# Substitutions in a two-helix minibinder against a response regulatory domain

The surface covered by this binder ran across two target helices and the strand between them. Each helix offered a tyrosine, one with valines nearby and the other with lysine and glutamate neighbors, while the strand added two phenylalanines. The target was a response regulatory domain-containing protein from the Bacteroidota/Chlorobiota group, and the binder was a 64-residue pair of helices.

Target sequence: MNKSGPIIIIEDDIDDQELLGEVFKELNYNNEVIFFGDGEEALRYLINSEVQPFLVLSDINMPKLNGVELREKVINNEELRMKSIPYLFFTTNAEQKHVVEAYSRSIQGFFVKPNSYEKLKKMIVKIVEYWQECHSPDYIKNAQ

Starting binder: MSEEEKKRKIRELHRELSRGRRRLQELLAEIQAGGGKEADEKRFSKKVQDFEQDLQDRLEKILN

Modelled complex:
């Protein structure tokens, strides 16, 4: 796990991107924060990047390649799977369908988007501080 | 609480959560093998929400 690597945020809502950007600016972590508006761009970055990300925070509902589909592709890519990048879902609503789909793909966290700046900041602090102290995320048992 | 104690408590919490997450994954696999009944998946979703809320509450206590 690369604890100094970029924090990847996949979020199609520009207002949510800007809000998260303000939170990370205030918290002043040393990690680069990289935003993607859709899953296809994020996947290309993850596959092609020479720098291993610290973690991924992904929305479920996204254009082109949604968060569940993106997680599926990451799990099925051996190189990405071996990097052991924490993969967290971040959603407006904890609908039963989304919870089941997330756990079917062995995610490392499932969070409901908070409705205030201060709650969002507290959530980000919890995520970053938690993963900074972990040795590795749980490994998904593959069909292999 | 000192920084070192916070780090130790987070690492302990991670071990507990890893076991709990594996149990939830196993439970989902059992539900889906049994046909994926809507009532069972609804109860599963509730268990996950309670698990995630407990995680957030425990982290908040450690960090505050």
């Amino acid at each position: 796990m690369n604890k100094s690597g970029p924090i990847i945020i996949i979020e199609d809502d520009i207002d949510d991107q800007e809000l998260l950007g303000e939170v990370f600016k205030e918290l002043n972590y040393n990690n680069e924060v990289i935003f993607f508006g859709d899953g296809e761009e994020a996947l290309r970055y993850l596959i092609n990047s020479e720098v291993q990300p610290f973690l991924v925070l992904s929305d479920i509902n996204m254009p082109k390649l949604n968060g569940v589909e993106l997680r599926e592709k990451v799990i099925n890519n051996e190189e990405l799977r071996m990097k052991s990048i924490p993969y967290l879902f971040f959603t407006t609503n904890a609908e039963q369908k989304h919870v089941v789909e997330a756990y079917s793909r062995s995610i490392q966290g499932f969070f409901v988007k908070p409705n205030s700046y201060e709650k969002l900041k507290k959530m980000i602090v919890k995520i970053v501080e938690y993963w900074q102290e972990c040795h590795s995320p749980d490994y998904i048992k593959n069909a292999q | 609480m000192s920084e070192e104690e916070k780090k130790r408590k987070i690492r302990e919490l991670h071990r507990e959560l890893s076991r709990g997450r594996r149990r939830l994954q196993e439970l989902l696999a059992e539900i889906q093998a049994g046909g994926g009944k809507e009532a069972d998946e609804k109860r599963f979703s509730k268990k996950v929400q309670d698990f995630e809320q407990d995680l957030q509450d425990r982290l908040e206590k450690i960090l505050n």

Structures and outcomes alike were computed: a prediction of the interface, not an experiment, decided how each mutant scored. Each mutant was made from the best design so far, called the incumbent, and compared with it. Residues cited with numbers up to 64 belong to the binder, and all higher numbers to the target.

## S18K

S18, on the binder's first helix, had no consistent contact with the target. With lysine there, the mutant scored far below the incumbent, the starting design, and could not be placed reliably on the target. Lysine is much longer than serine and carries a charge, but the starting contacts did not explain the drop.

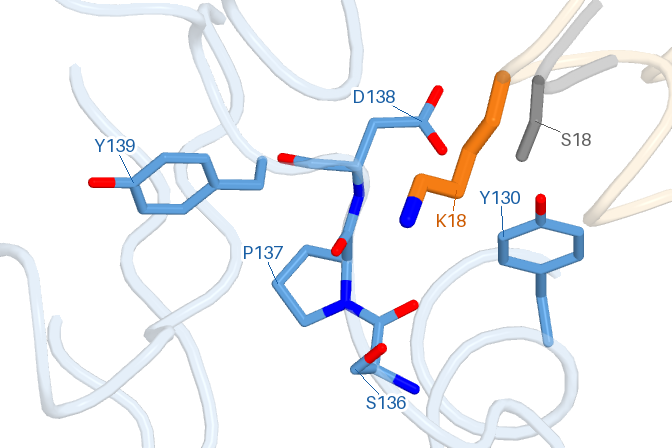
S18K laid onto the incumbent's pose, with the old side chain in gray, the new one in orange, and target Y130 and S136 to Y139 in blue. Throughout, dashed lines are the polar contacts of just the one model drawn; the text follows the consensus of the predictions, so the two can differ.

## I10K

Earlier in the same helix, I10 rested against target Y130 and E133. Changing it to lysine put the mutant far below the incumbent, and no dependable complex was predicted. Although lysine could in principle pair with E133, the compact hydrocarbon of isoleucine probably suited the neighboring tyrosine ring better.

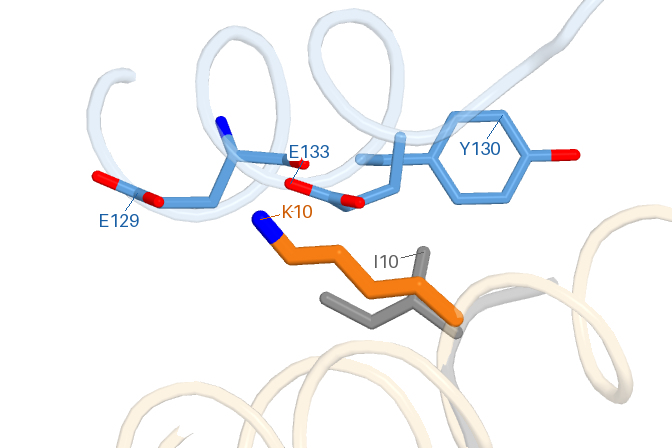
I10K superimposed on the incumbent's pose, beside target E129, Y130 and E133.

## E60Q

E60, on the second helix, formed a salt bridge with target K126. Glutamine keeps nearly the same shape without the charge. This mutant scored far below the incumbent, and its position on the target was uncertain. Because so little else changed, the lost attraction to K126 was the likeliest cause.

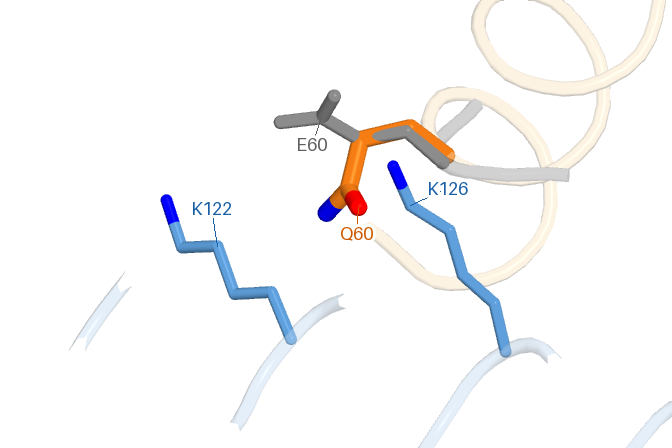
E60Q laid onto the incumbent's pose, with target K122 and K126.

## L63W

Near the binder's C terminus, L63 lay against target V125, K126 and E129. Tryptophan in its place scored far below the incumbent. The prediction offered no trustworthy arrangement of the two chains, perhaps because a broad, rigid indole could not reproduce leucine's fit against the target helix.

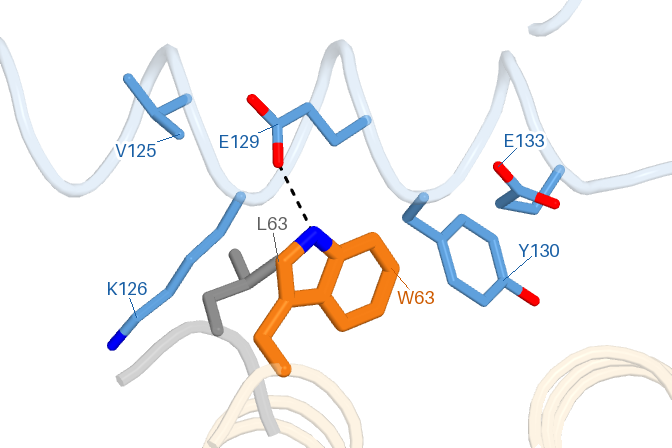
L63W with target V125, K126, E129, Y130 and E133.

## L24S

L24, on the first helix, was one of several binder residues surrounding target Y103. Shortening it to serine sent the mutant far below the incumbent and left the binding geometry unresolved. A small hydroxyl side chain would probably leave a gap in the nonpolar cover around that ring.

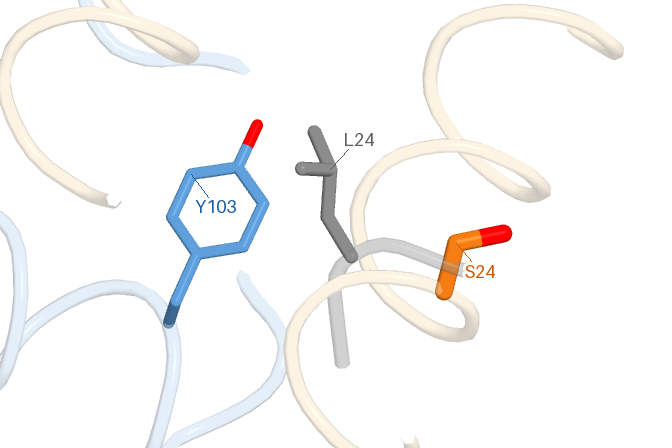
L24S overlaid on the incumbent's pose, next to target Y103.

## E38Y

E38, early in the second helix, only grazed target Q96. The tyrosine mutant scored far below the incumbent, with no reliable placement. So faint a contact did not account for the result. Glutamate near the start of a helix can stabilize it, so an effect on the binder's own structure was possible.

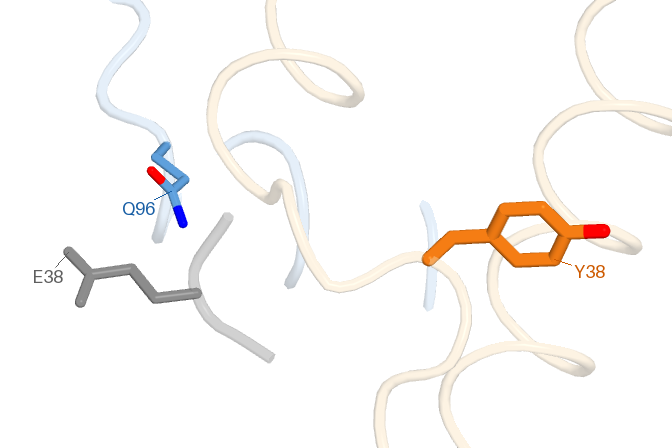
E38Y laid onto the incumbent's pose, near target Q96.

## L63S

This substitution put a small, polar serine where L63 met target V125, K126 and E129. It scored far below the incumbent, and the chains found no convincing fit. With both tryptophan and serine faring poorly, the site appeared to prefer a nonpolar side chain of about leucine's size.

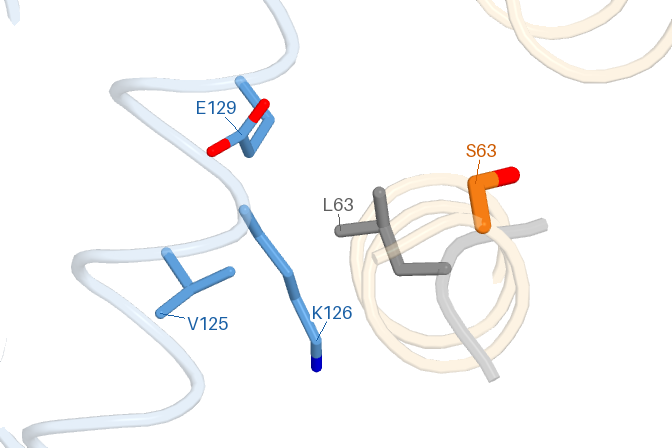
L63S superimposed on the incumbent's pose, with target V125, K126 and E129.

## V48I

V48, midway along the second helix, sat against target V99 and Y103. Isoleucine keeps valine's branching and adds one carbon. The mutant scored far below the incumbent and yielded no dependable complex. The space beside Y103 may have been too tight for even this addition, a reminder that similar residues need not be interchangeable.

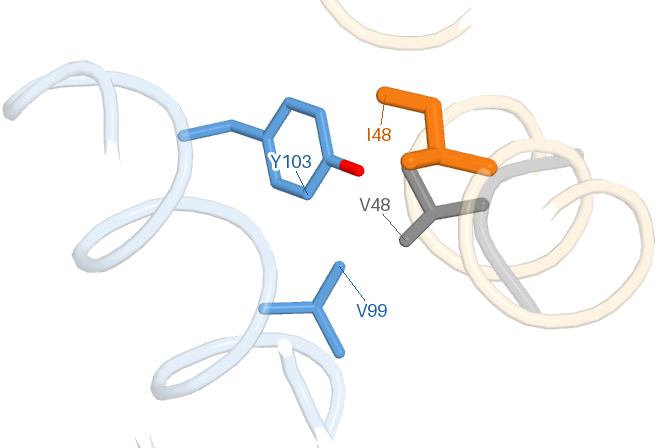
V48I overlaid on the incumbent's pose, beside target V99 and Y103.

## Q49L

The adjacent Q49 touched A94 in a target loop. With leucine there, the mutant scored above the incumbent and replaced it. L49 kept the A94 contact and also reached F110 on the target strand, while binder R21 gained a hydrogen bond to the backbone of target Q108. Leucine probably matched the nonpolar alanine and phenylalanine better than an amide did.

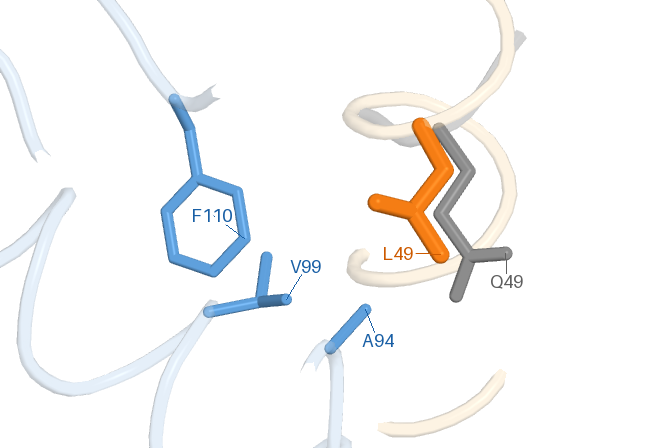
Q49L with target A94, V99 and F110.

## L63Y

In the incumbent, now carrying Q49L, L63 contacted target K126 and E129. A tyrosine substitution scored far below it. Y63 touched E129 but no longer K126, and packing was also lost between binder R11 and target E133 and between binder L49 and target F110. The ring may have shifted the whole binder, consistent with a site shaped for leucine.

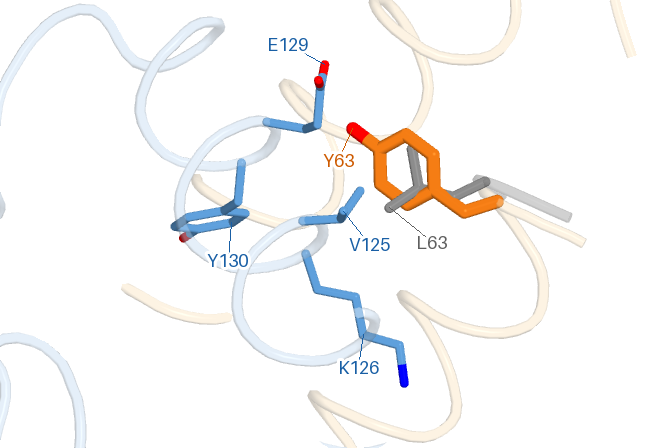
L63Y with target V125, K126, E129 and Y130.

## R21D

R21 extended from the first helix to target Y103 and Q108, donating a hydrogen bond to the Q108 backbone. Aspartate at this position scored below the incumbent. D21 hydrogen-bonded to Y103 but lost Q108. Other contacts rearranged: binder L55 gained target Y130, for example, while binder L28 lost target V100. Aspartate probably lacked the reach, as well as the donor groups, to stand in for arginine.

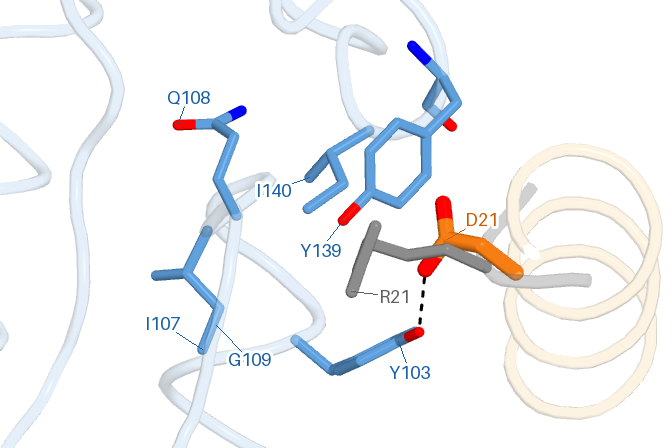
R21D with nearby target residues including Y103, I107, Q108 and G109.

## I10W

Tryptophan offered a large aromatic surface where I10 met target Y130 and E133. The mutant scored far below the incumbent, and the prediction could not settle its location. Taken with the lysine result, this suggested that the position depended on isoleucine's compact shape as well as its nonpolar character.

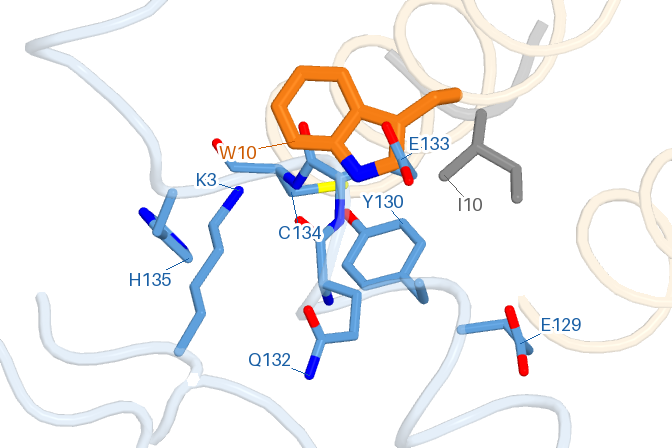
I10W laid onto the incumbent's pose, among target residues including E129, Y130, E133 and C134.

## Q56L

Q56, on the second helix, lay against F111 of the target strand. The leucine mutant scored above the incumbent, so Q56L was carried forward with Q49L. L56 had the same partner, but binder E52 gained contact with target G109 and a hydrogen bond to the F110 backbone, and binder L13 reached target Y130. A hydrocarbon likely suited the phenylalanine ring better and may have let the helix seat more closely.

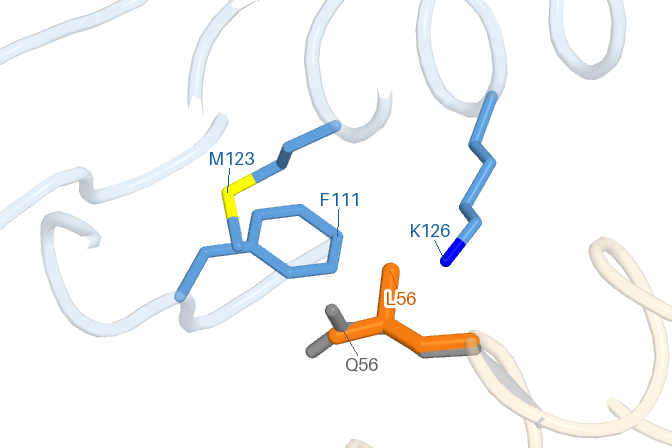
Q56L with target F111, M123 and K126.

## R21T

Here a short, neutral threonine replaced the arginine that spanned target Y103 and Q108. The result scored below the incumbent. T21 merely brushed Y103, binder Q25 lost that ring, and binder H14 and S18 lost their contacts with target S136 and Y139, respectively. Since a neutral residue and an acidic one had both fallen short, the loss of arginine's long reach was a better explanation than aspartate's charge alone.

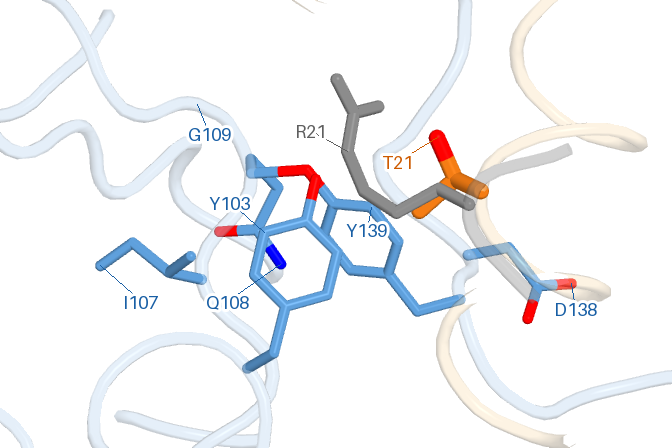
R21T with nearby target residues including Y103, Q108 and Y139.

## Q25F

One helical turn beyond R21, Q25 also touched target Y103. Phenylalanine there scored above the incumbent, and Q25F joined the two leucine substitutions. F25 retained Y103 and added target S106, plausibly giving the tyrosine a broader nonpolar neighbor. The gain came even though binder H14 lost hydrogen bonds to target Y130 and the S136 backbone, and binder S18 lost contact with target Y139.

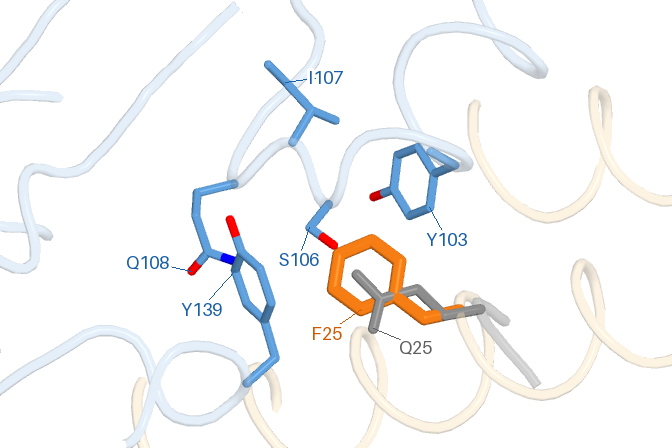
Q25F with target Y103, S106, I107, Q108 and Y139.

## L17H

L17, on the first helix, made only glancing contact with target Y130 in this incumbent. The histidine mutant scored about level with it and was not kept. H17 was similarly peripheral, which may explain the tolerance. Binder L13 and L55 lost contact with target Y130 and F111, respectively, at no evident cost.

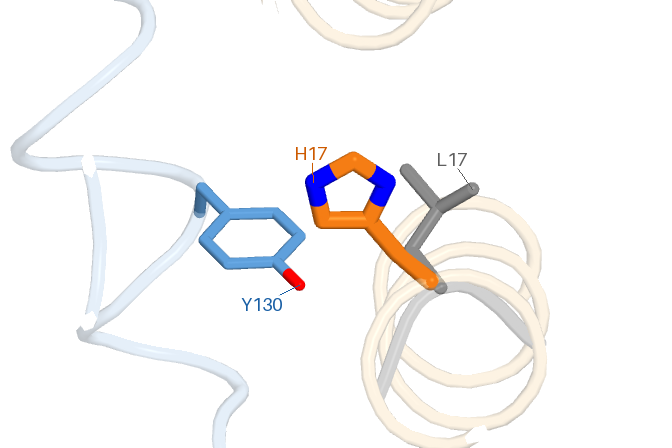
L17H beside target Y130.

## S45D

S45, on the second helix, nestled against target Q96 and V99. Replacing it with aspartate dropped the mutant far below the incumbent. D45 still touched both partners, but binder L49 lost its contact with V99. A larger, charged group was probably hard to accommodate beside the valine, where it would shed water without gaining a positive partner.

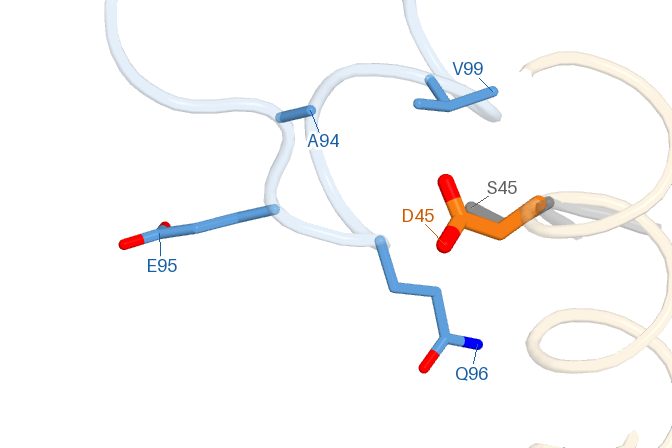
S45D with target A94, E95, Q96 and V99.

## I10Y

By now I10 contacted target E129 as well as Y130 and E133. With tyrosine in its place, the mutant scored far below the incumbent and had no credible docked arrangement. Lysine, tryptophan and tyrosine differ chemically, but all extend farther than isoleucine, so limited room was a plausible common cause.

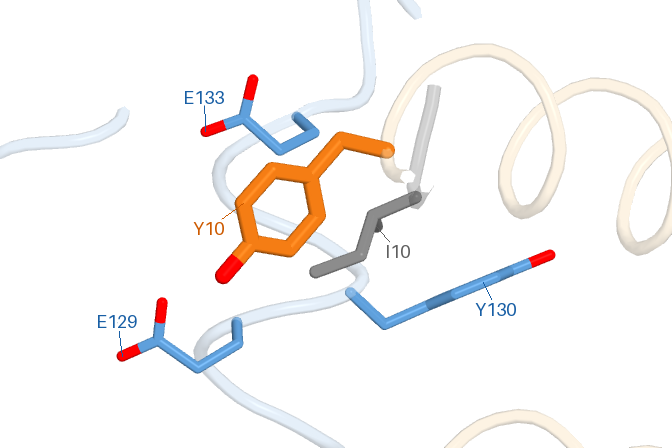
I10Y overlaid on the incumbent's pose, with target E129, Y130 and E133.

## S45G

Glycine removed the side chain through which S45 met target Q96 and V99. This mutant scored below the incumbent. G45 hardly reached either residue, and glycine also tends to weaken helices. Alongside the aspartate result, this suggested a snug site that needed a small side chain to fill it.

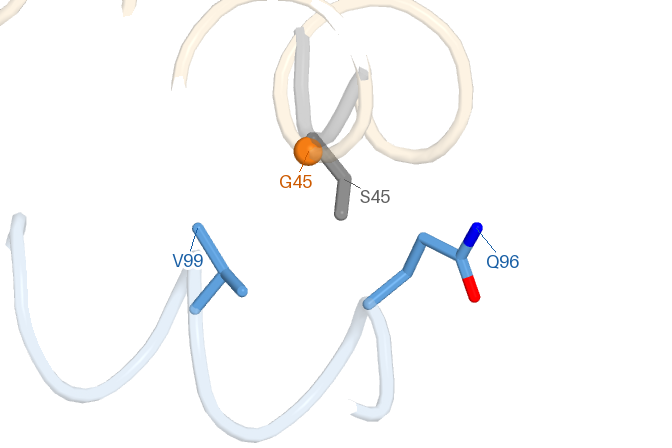
S45G with target Q96 and V99.

## The best design: Q25F/Q49L/Q56L

The design carrying Q25F/Q49L/Q56L ranked highest. It scored far above the start, and its interface was predicted with confidence, although whether it really binds is unknown.

Final binder: MSEEEKKRKIRELHRELSRGRRRLFELLAEIQAGGGKEADEKRFSKKVLDFEQDLLDRLEKILN

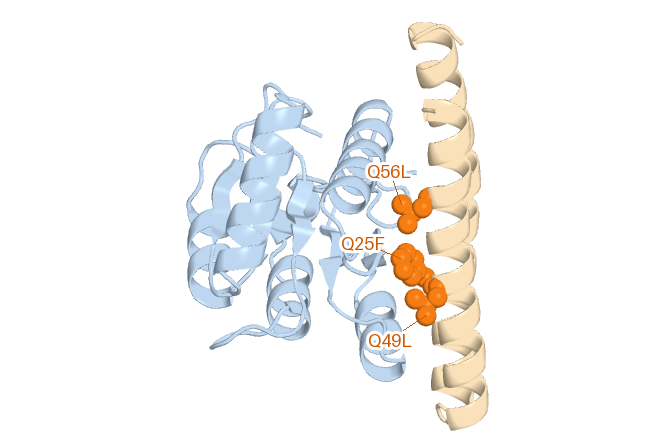
The whole final complex, with the target in pale blue, the binder in pale orange and the Q25F/Q49L/Q56L side chains as orange spheres.

## What this target wants from a binder

The predictions favored nonpolar side chains facing the target's aromatic rings. Every retained substitution replaced a glutamine: L49 met target F110, L56 met F111, and F25 joined binder L24, L28, F44 and V48 around Y103. At the other end of the interface, they favored compact aliphatic residues, with I10 against target Y130 and E133, and L63 against target K126 and E129.

They also favored specific polar partners: a negative charge at binder position 60 for target K126, and arginine at 21 to reach the Q108 backbone. Binder E52 hydrogen-bonded to target Y103 and the F110 backbone, and binder R11 paired with target E133, but neither was tested by substitution.

The changes to avoid, by these predictions, were longer or bulkier residues at binder positions 10, 48 and 63, serine at 24 or 63, and aspartate or glycine in place of the small serine at 45. Lysine at 18 and tyrosine at 38 were also disfavored, for unclear reasons. Overall, the modelled interface rewarded added nonpolar surface beside target Y103, F110 and F111, with the closely fitted positions and the K126 salt bridge left intact.